Designing a minibinder for a bacterial response regulatory domain

A phenylalanine stands on a helix of the target, a bacterial response regulatory domain-containing protein, with leucine, valine and methionine around it, acidic residues on either side and a proline-bearing loop nearby.

Target sequence: MSHSEKKLRVLVVEDEALVAMFVEDMLMDIGHEVGAVVSRMQEALDAARTGTFDLAIIDVNLDGKPSYPVAELLKERGIPFVFATGYGASGLDSKFAGTPVLAKPFAMVDLQKLLRQIIRR

Starting binder, 71 residues in three helices: SQARLIELLKDPKKRKKPEKTLVAQFEVMTKEVEELRKAGSEKSLEEAKATERRMARGLERFEAALKLAQQ

Predicted complex (target, then binder):
């Protein structure tokens, strides 16, 4: 039990449909459940506030704005998360400096590495 | 997400973004397949096949969205 990978319920916040589909496929292939896929700021806020998730992968930018309000809600609820960044993404706000980052585009090995960092916490 | 992809593909000015995303993602996944095949273990070869299946599904979804955008 403690040494086996647990099936996790994952929130995916991503505004690019193709990226979301690849993330979803990769998560399912490694045995996780995608609990929700949302693409807009309001949907992400609603999901982060009330949804049931073990972790989240959230795009740094939603609707042209940083997704930090979503990250704050996840943090308040104790839900671990990683940021996904697009091409040429800037550094994160200092309050999230230790948060793992998935650079787009990415391979399965990149995703698995970040998930291991989160799960080991 | 599929509906949003279809909408982007209908507009010639907007369709370049999802096309670039697909190309960029495939470049990374293709490199991953090459590395896994060079590693040569049963696990690596199995993951290479899994990666190729994910690429094929991604292409199928892109092509389906493009076909619908052209109707």
């Amino acid at each position: 039990m403690s040494h086996s990978e647990k099936k996790l319920r994952v929130l995916v916040v991503e505004d690019e449909a193709l990226v979301a589909m690849f993330v979803e496929d990769m998560l399912m292939d490694i045995g996780h459940e995608v609990g929700a896929v949302v693409s807009r700021m309001q949907e992400a806020l609603d999901a982060a506030r009330t949804g049931t998730f073990d972790l989240a992968i959230i795009d740094v930018n939603l609707d042209g704005k940083p997704s930090y309000p979503v990250a704050e809600l996840l943090k308040e609820r104790g839900i671990p998360f990683v940021f996904a960044t697009g091409y040429g993404a800037s550094g994160l706000d200092s309050k999230f400096a230790g948060t793992p980052v998935l650079a787009k585009p990415f391979a399965m090995v990149d995703l698995q590495k970040l998930l291991r960092q989160i799960i080991r916490r | 997400s599929q509906a949003r992809l279809i909408e982007l593909l209908k507009d010639p000015k907007k369709r370049k973004k999802p096309e670039k995303t697909l190309v960029a993602q495939f470049e990374v996944m293709t490199k991953e397949v090459e590395e896994l095949r060079k590693a040569g273990s049963e696990k690596s070869l199995e993951e290479a096949k899994a990666t190729e299946r994910r690429m094929a599904r991604g292409l199928e979804r892109f092509e389906a969205a493009l076909k619908l955008a052209q109707q």

Every structure and binding outcome here comes from computation, not experiment. Each variant is made from the baseline, the best design so far, and compared with it. All mutations are in the binder.

Problem: What do Val28Tyr and Glu32Val do in helix 2?

Solution: Predicted binding is unchanged, so the baseline stays. Tyr28 keeps valine's contacts with the target's Pro105, Phe106 and Ala107 and adds a hydrogen bond to its Asp110. Val32 cannot make glutamate's hydrogen bonds to the target backbone at Met108 and Val109, so the changes may cancel.

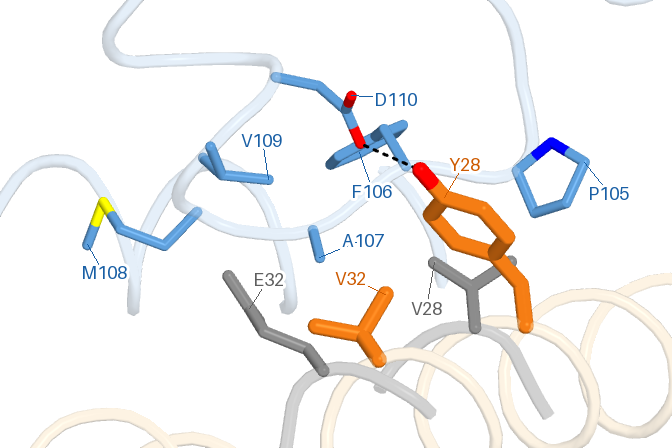
Val28Tyr and Glu32Val, old side chains gray and new ones orange, beside target Pro105 to Asp110 in blue. Only one of the repeated predictions is pictured each time, with dashes for its possible hydrogen bonds; the text follows the consensus of the predictions, so the two can differ.

Problem: How do Thr21Met and Val28Leu fare in the same helix?

Solution: The modelled interface deteriorates, and both are dropped. Met21 trades threonine's hydrogen bond to target Glu16 for contact with target Tyr87 and Lys104. Leu28 touches the same loop residues as valine, but the binder's Glu32 loses its bonds to the target backbone. The missing hydrogen bonds may explain the decline.

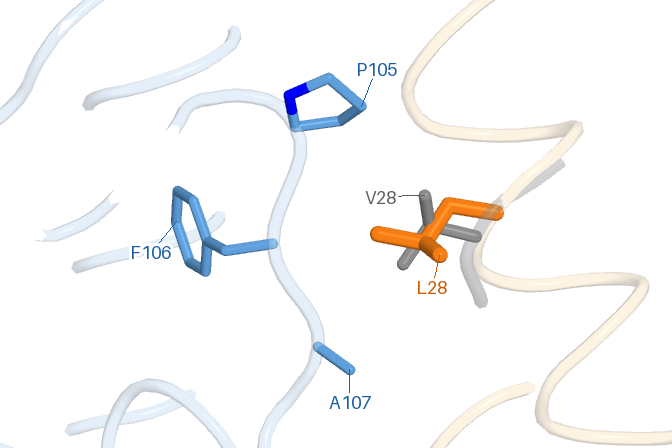
Val28Leu beside target Pro105, Phe106 and Ala107.

Problem: What follows from Gln2Leu in helix 1 and Gln25Trp in helix 2?

Solution: Predicted binding is improved, and this becomes the baseline. Gln25 lay against target Phe22 and Pro105 and bonded to the Phe106 backbone. Tryptophan gives up that bond but spreads its broad ring across the target's Val19, Phe22, Met26, Lys104, Pro105 and Phe106. Filling this largely hydrophobic pocket plausibly helps, while Leu2 makes no lasting contact, but neither mutation is tested alone.

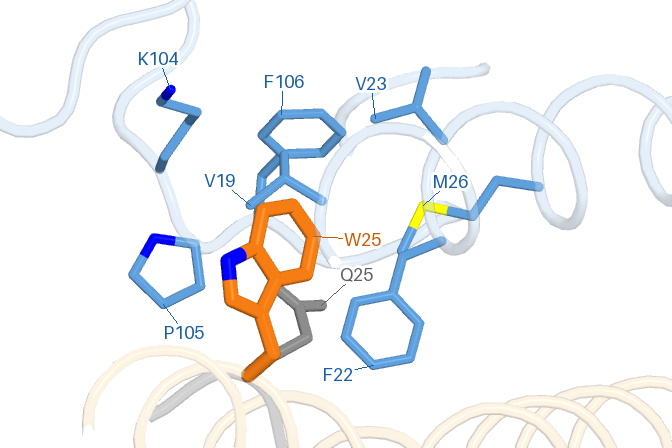
Gln25Trp among target Val19, Phe22, Met26, Pro105 and Phe106.

Problem: What about Leu8Gln in helix 1 with Glu46Ala in helix 3?

Solution: The model finds no real difference, and neither is kept. Unlike leucine, Gln8 hydrogen-bonds to the backbone of target Asp15, though without evident benefit. Position 46 stays clear of the target with either side chain.

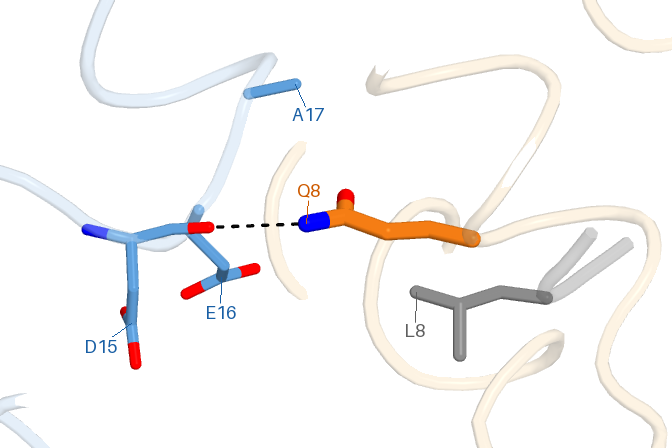
Leu8Gln near target Asp15, Glu16 and Ala17.

Problem: How does the binder respond to Leu22Val in helix 2 and Arg54Tyr in helix 3?

Solution: It is less likely to bind, by the model, and the baseline stands. Val22 still touches target Leu18. Tyr54 keeps arginine's packing, reaches target Met108 and bonds to the backbone of target Phe22, but loses the salt bridge to target Asp29. This acidic edge may prefer a positive charge.

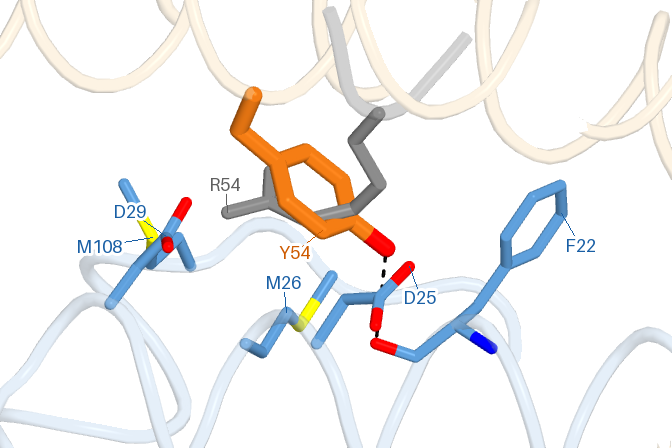
Arg54Tyr with target Phe22, Asp25, Met26, Asp29 and Met108.

Problem: What happens with Arg4Asn, Trp25Met and Gly58Lys, one in each helix?

Solution: They bring a predicted loss and are discarded. The binder shifts, and the slimmer Met25 reaches only the target's Phe22, Pro105 and Phe106. Asn4 has no stable partner. Lys58, where glycine only grazed the surface, forms salt bridges with target Asp25 and Asp29, apparently too little to compensate.

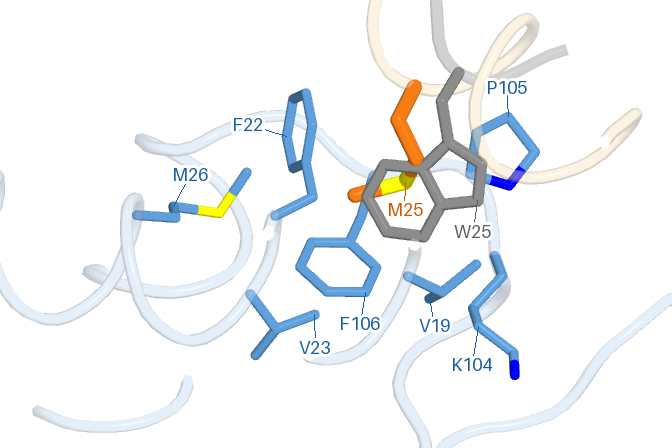
Trp25Met among target Val19, Phe22, Met26, Pro105 and Phe106.

Problem: What is the effect of Trp25Glu with Phe62Gln in helix 3?

Solution: Predicted binding is sharply reduced, and both are rejected. The model cannot place the binder reliably, so there are no new contacts to read. Phe62 had only brushed target Leu18, which makes a charge in tryptophan's hydrophobic pocket the likelier cause.

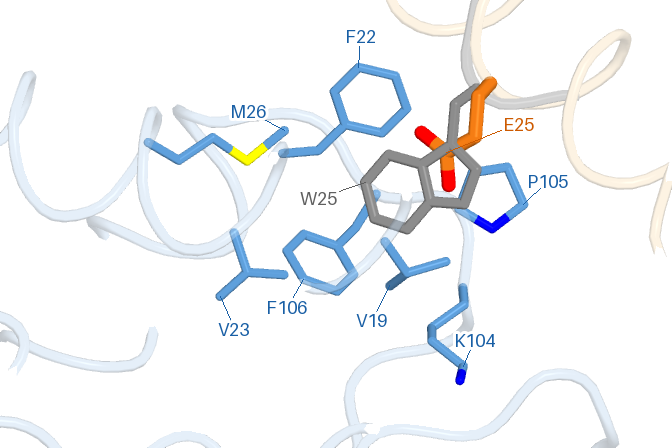
Trp25Glu, laid onto the earlier design's pose, near target Phe22, Met26 and Phe106.

Problem: Where do Met29Tyr in helix 2 and Arg54Met lead?

Solution: To a predicted loss, so neither carries forward. Position 29 leaves target Phe22 for target Met26 and Ala107. Met54 also lets go of that phenylalanine and, being neutral, forfeits the salt bridge to target Asp29. Either mutation could be responsible.

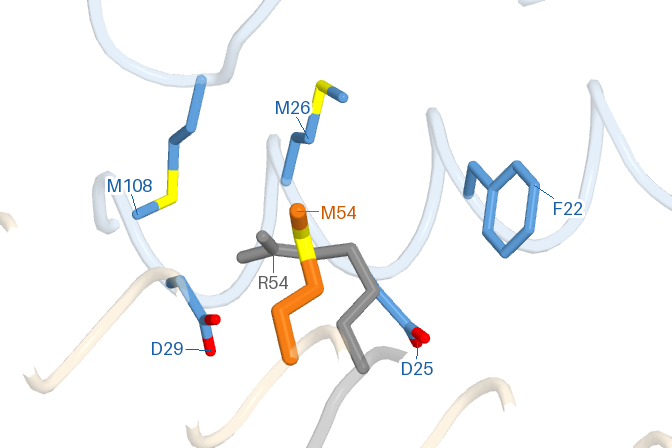
Arg54Met beside target Phe22, Asp25, Met26, Asp29 and Met108.

Problem: What if Trp25Ile is combined with Ala50Asn and Arg54Trp in helix 3?

Solution: The modelled interface deteriorates badly, and the baseline stays. Of the pocket's residues, Ile25 retains only target Phe22, and Asn50 finds no partner. Trp54 hydrogen-bonds to target Asp29 in place of the salt bridge. A large ring there does not seem to replace one in the pocket.

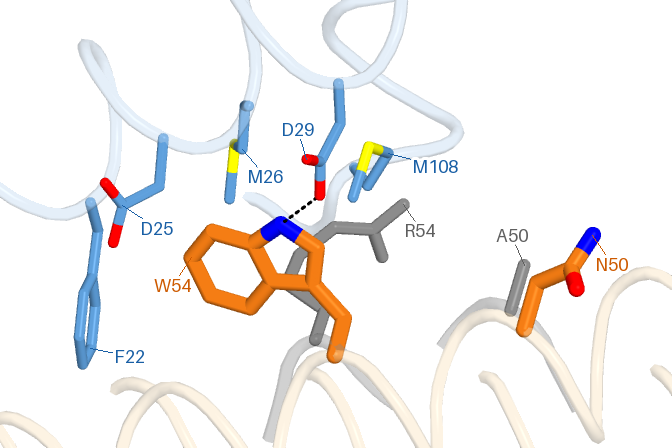
Arg54Trp and Ala50Asn near target Met26, Asp29 and Met108, with the old binder laid onto the new pose.

Problem: How do Ser1Ile at the chain's start, Trp25Val and Val28Tyr work together?

Solution: The variant is far less likely to bind, by the model, and is set aside. The binder moves, Val25 ends up on target Leu18, and Tyr28 takes over much of the pocket. Ile1 holds nothing, and the binder's Leu5 and Lys17 lose contacts. Filling the pocket from the next helical turn appears to displace the rest.

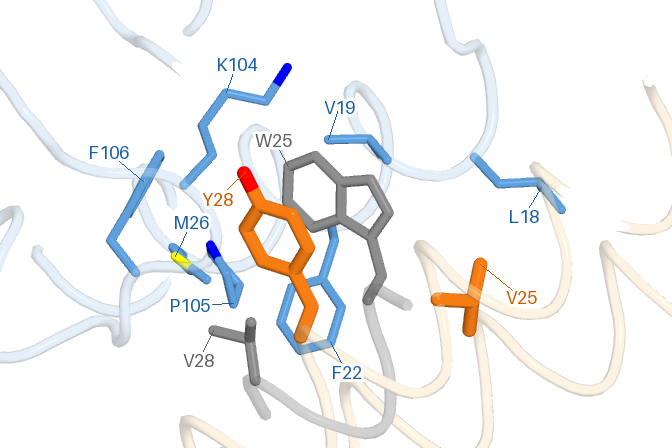
Val28Tyr and Trp25Val near target Leu18, Phe22 and Phe106, with the old binder laid onto the new pose.

Problem: What comes of Leu8Gln with Arg37Lys in helix 2 and Gln70Leu in helix 3?

Solution: A predicted gain, and all three join the baseline. Gln8 hydrogen-bonds to the target backbone at Asp15 and Ala17, and the binder's Arg4 no longer sits near the like charge of target Arg40. Positions 37 and 70 remain off the interface. Since Leu8Gln brought no gain alongside Glu46Ala, the contacts explain this only partly.

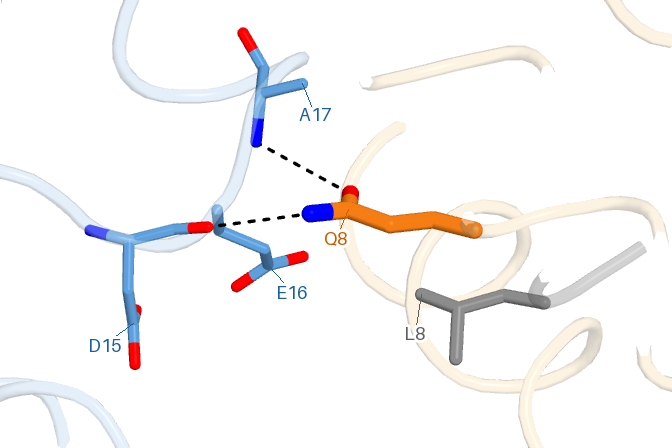
Leu8Gln beside target Asp15, Glu16 and Ala17.

Problem: What happens when Leu2Gln and Trp25Gln restore the starting residues?

Solution: Predicted binding is essentially unchanged, and the baseline keeps Leu2 and Trp25. Gln2 rests on target Met21. Gln25 covers less of the pocket but regains its hydrogen bond to the backbone of target Phe106, which may offset the lost packing. The contacts do not show why this pair mattered earlier and not here.

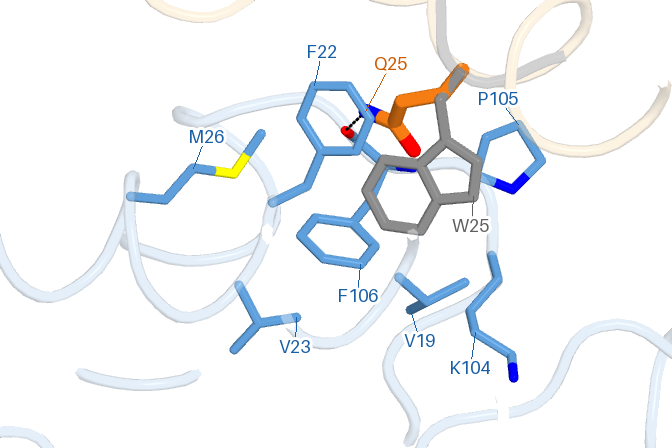
Trp25Gln with target Phe22, Pro105 and Phe106.

Problem: How does Trp25Pro fare with Lys67Arg in helix 3?

Solution: The predicted loss is large, and neither is retained. Position 67 stays away from the target. Pro25 leaves the pocket for target Leu18 as the binder shifts, and the binder's Arg4 and Thr21 lose hydrogen bonds. Proline is small and lacks a backbone amide hydrogen, so it may also distort helix 2.

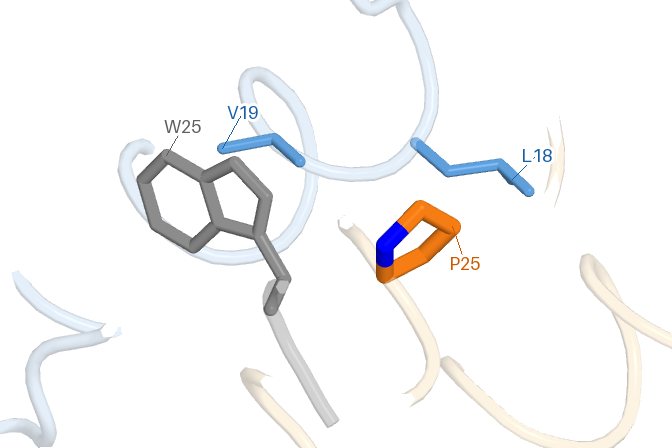
Trp25Pro near target Leu18 and Val19, with the old binder laid onto the new pose.

Problem: What do Pro18Leu in helix 2 and Arg61Asn in helix 3 change?

Solution: The modelled interface improves, and both enter the baseline. The binder's new Leu18 settles against target Glu16, which proline only skimmed. Asn61 keeps contact with target Met21 but gives up arginine's salt bridge to target Asp25. Closer packing or a more regular helix 2 could be the reason, though the two mutations are not separated.

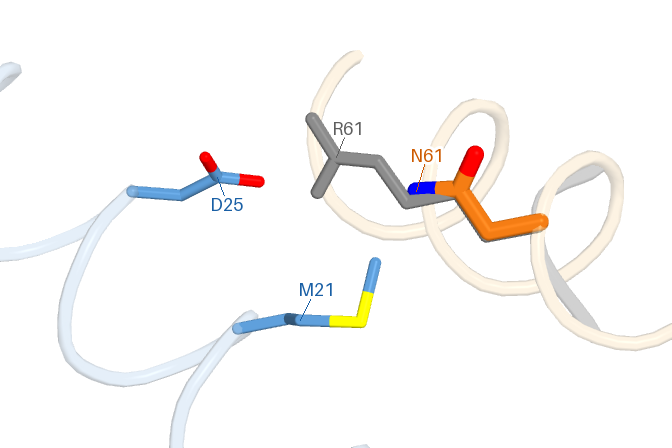
Arg61Asn beside target Met21 and Asp25.

Problem: What about Arg4Gly in helix 1 and Lys17Glu in helix 2?

Solution: Predicted binding holds level, and the baseline stays. Gly4 loses arginine's hydrogen bonds to the target backbone at Glu14 and Asp15, while Glu17 puts a negative charge beside target Glu16, where lysine rested. Both look unfavorable, so the contacts do not explain the tolerance.

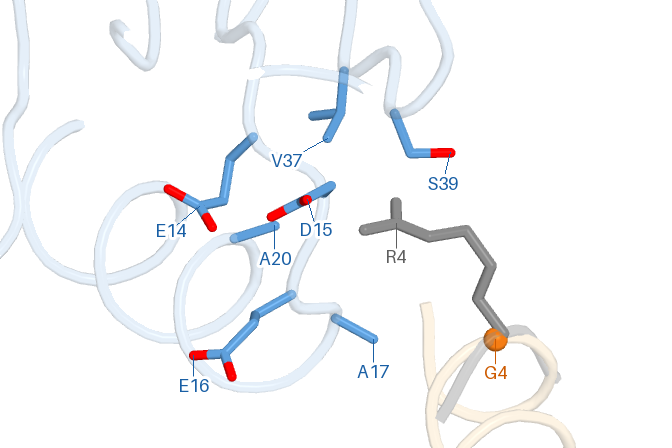
Arg4Gly near target Glu14, Asp15 and Ala17.

Problem: What results from Trp25Asn with Lys43Glu in helix 3?

Solution: Predicted binding is greatly reduced, and both are dropped. No dependable placement of the binder emerges. Lys43 had no lasting target contact, so suspicion falls on Asn25, which lacks tryptophan's surface and may be too short to make glutamine's hydrogen bond.

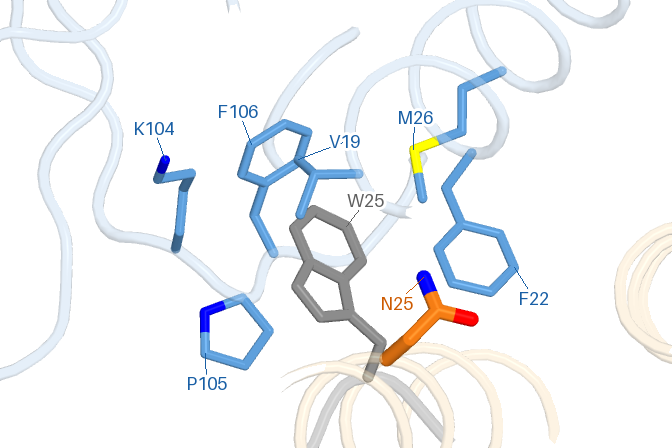
Trp25Asn, laid onto the earlier design's pose, near target Phe22, Pro105 and Phe106.

Problem: How do Ala24Gln in helix 2 and Ala50Arg in helix 3 affect the design?

Solution: It is about as likely to bind, by the model, and neither is adopted. Both alanines hardly reached the target, whereas Gln24 meets its Tyr87 and Arg50 its Asp29. These added contacts may be too peripheral to matter.

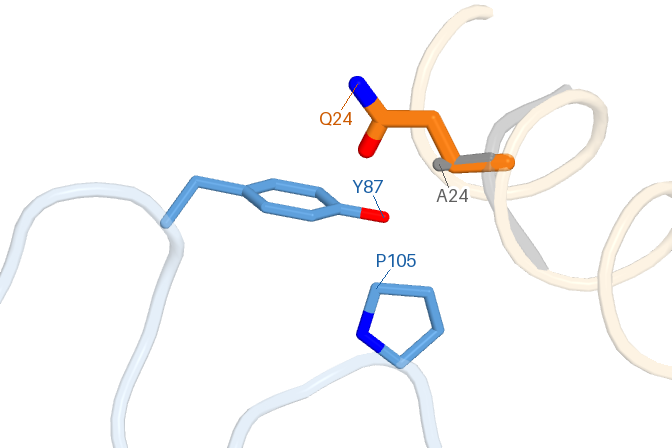
Ala24Gln beside target Tyr87 and Pro105.

Problem: What follows from Arg4Met, Thr30Gly and Glu60Lys, spread over the three helices?

Solution: There is no predicted gain or loss, so the baseline remains. Met4 lies against target Ala17 and Ser39 without arginine's bonds to the backbone, again suggesting that those are dispensable. Positions 30 and 60 engage the target neither before nor after.

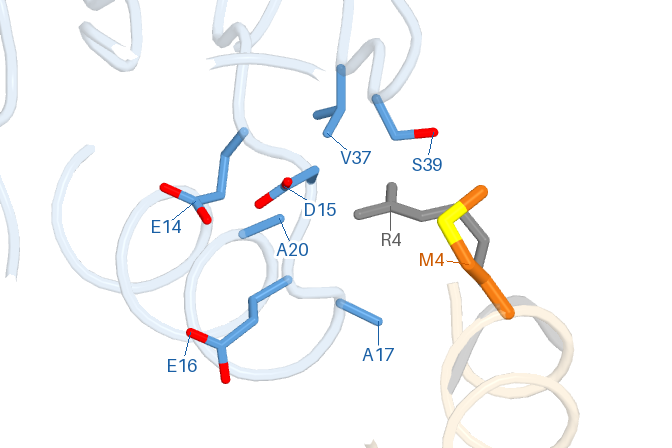
Arg4Met near target Glu14, Asp15, Ala17 and Ser39.

Problem: What does Phe26Leu in helix 2 do alongside Glu47Ala and Lys67Arg in helix 3?

Solution: Predicted binding is much the same, and none is kept. Leu26 loses phenylalanine's contact with target Phe22, Ala47 just grazes target Met108, and Arg67 remains off the interface. The binder's other contacts with target Phe22 may suffice.

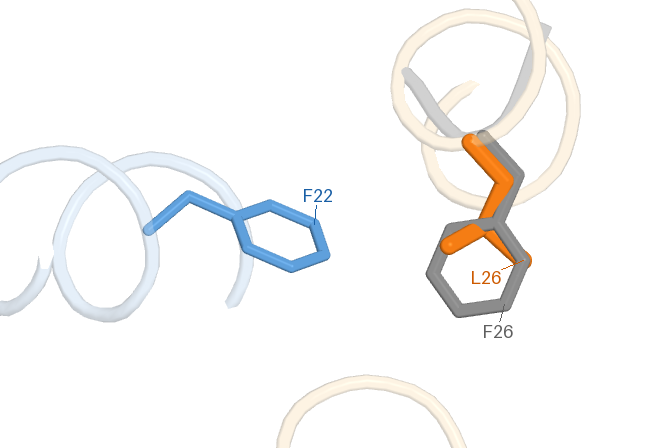
Phe26Leu beside target Phe22.

The best design overall carries Gln2Leu, Leu8Gln, Pro18Leu, Gln25Trp, Arg37Lys, Arg61Asn and Gln70Leu. By the model, it is far more likely to bind than the starting design, and its interface is predicted with confidence.

Final sequence: SLARLIEQLKDPKKRKKLEKTLVAWFEVMTKEVEELKKAGSEKSLEEAKATERRMARGLENFEAALKLALQ

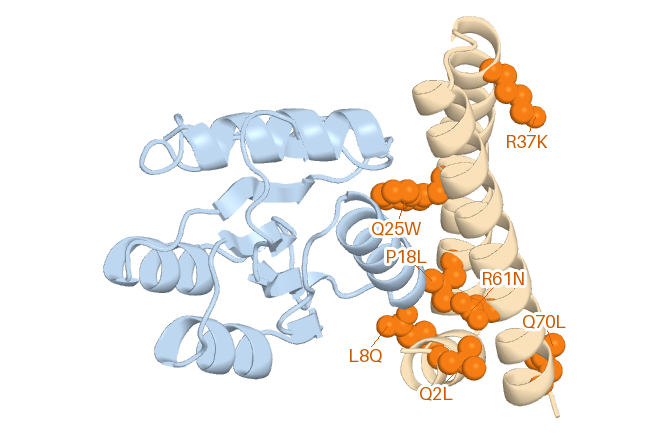
The whole final complex, target pale blue and binder pale orange, with side chains that differ from the start as orange spheres.

The predictions favor a binder whose position 25 sits between the target's Phe22 and its Lys104 to Phe106 loop. Tryptophan fills that pocket, and glutamine, with a hydrogen bond to the backbone, does about as well in one later background. Variants with methionine there fare worse, and those with isoleucine, valine, proline, asparagine or glutamate far worse, though each carries other mutations too.

Around the pocket, the predictions favor keeping hydrophobic Met29 on target Phe22, Val28 on the loop, Thr21 hydrogen-bonded to target Glu16 and positive Arg54 paired with target Asp29. The binder's polar Gln8 and nonpolar Leu18, facing the target's Asp15 to Ala17 stretch, accompany predicted gains, while its positions 4, 17, 24 and 26 tolerate the changes tried. The things to avoid are a short, branched or acidic side chain at position 25, a neutral one at position 54, and combinations that shift the binder from its seat.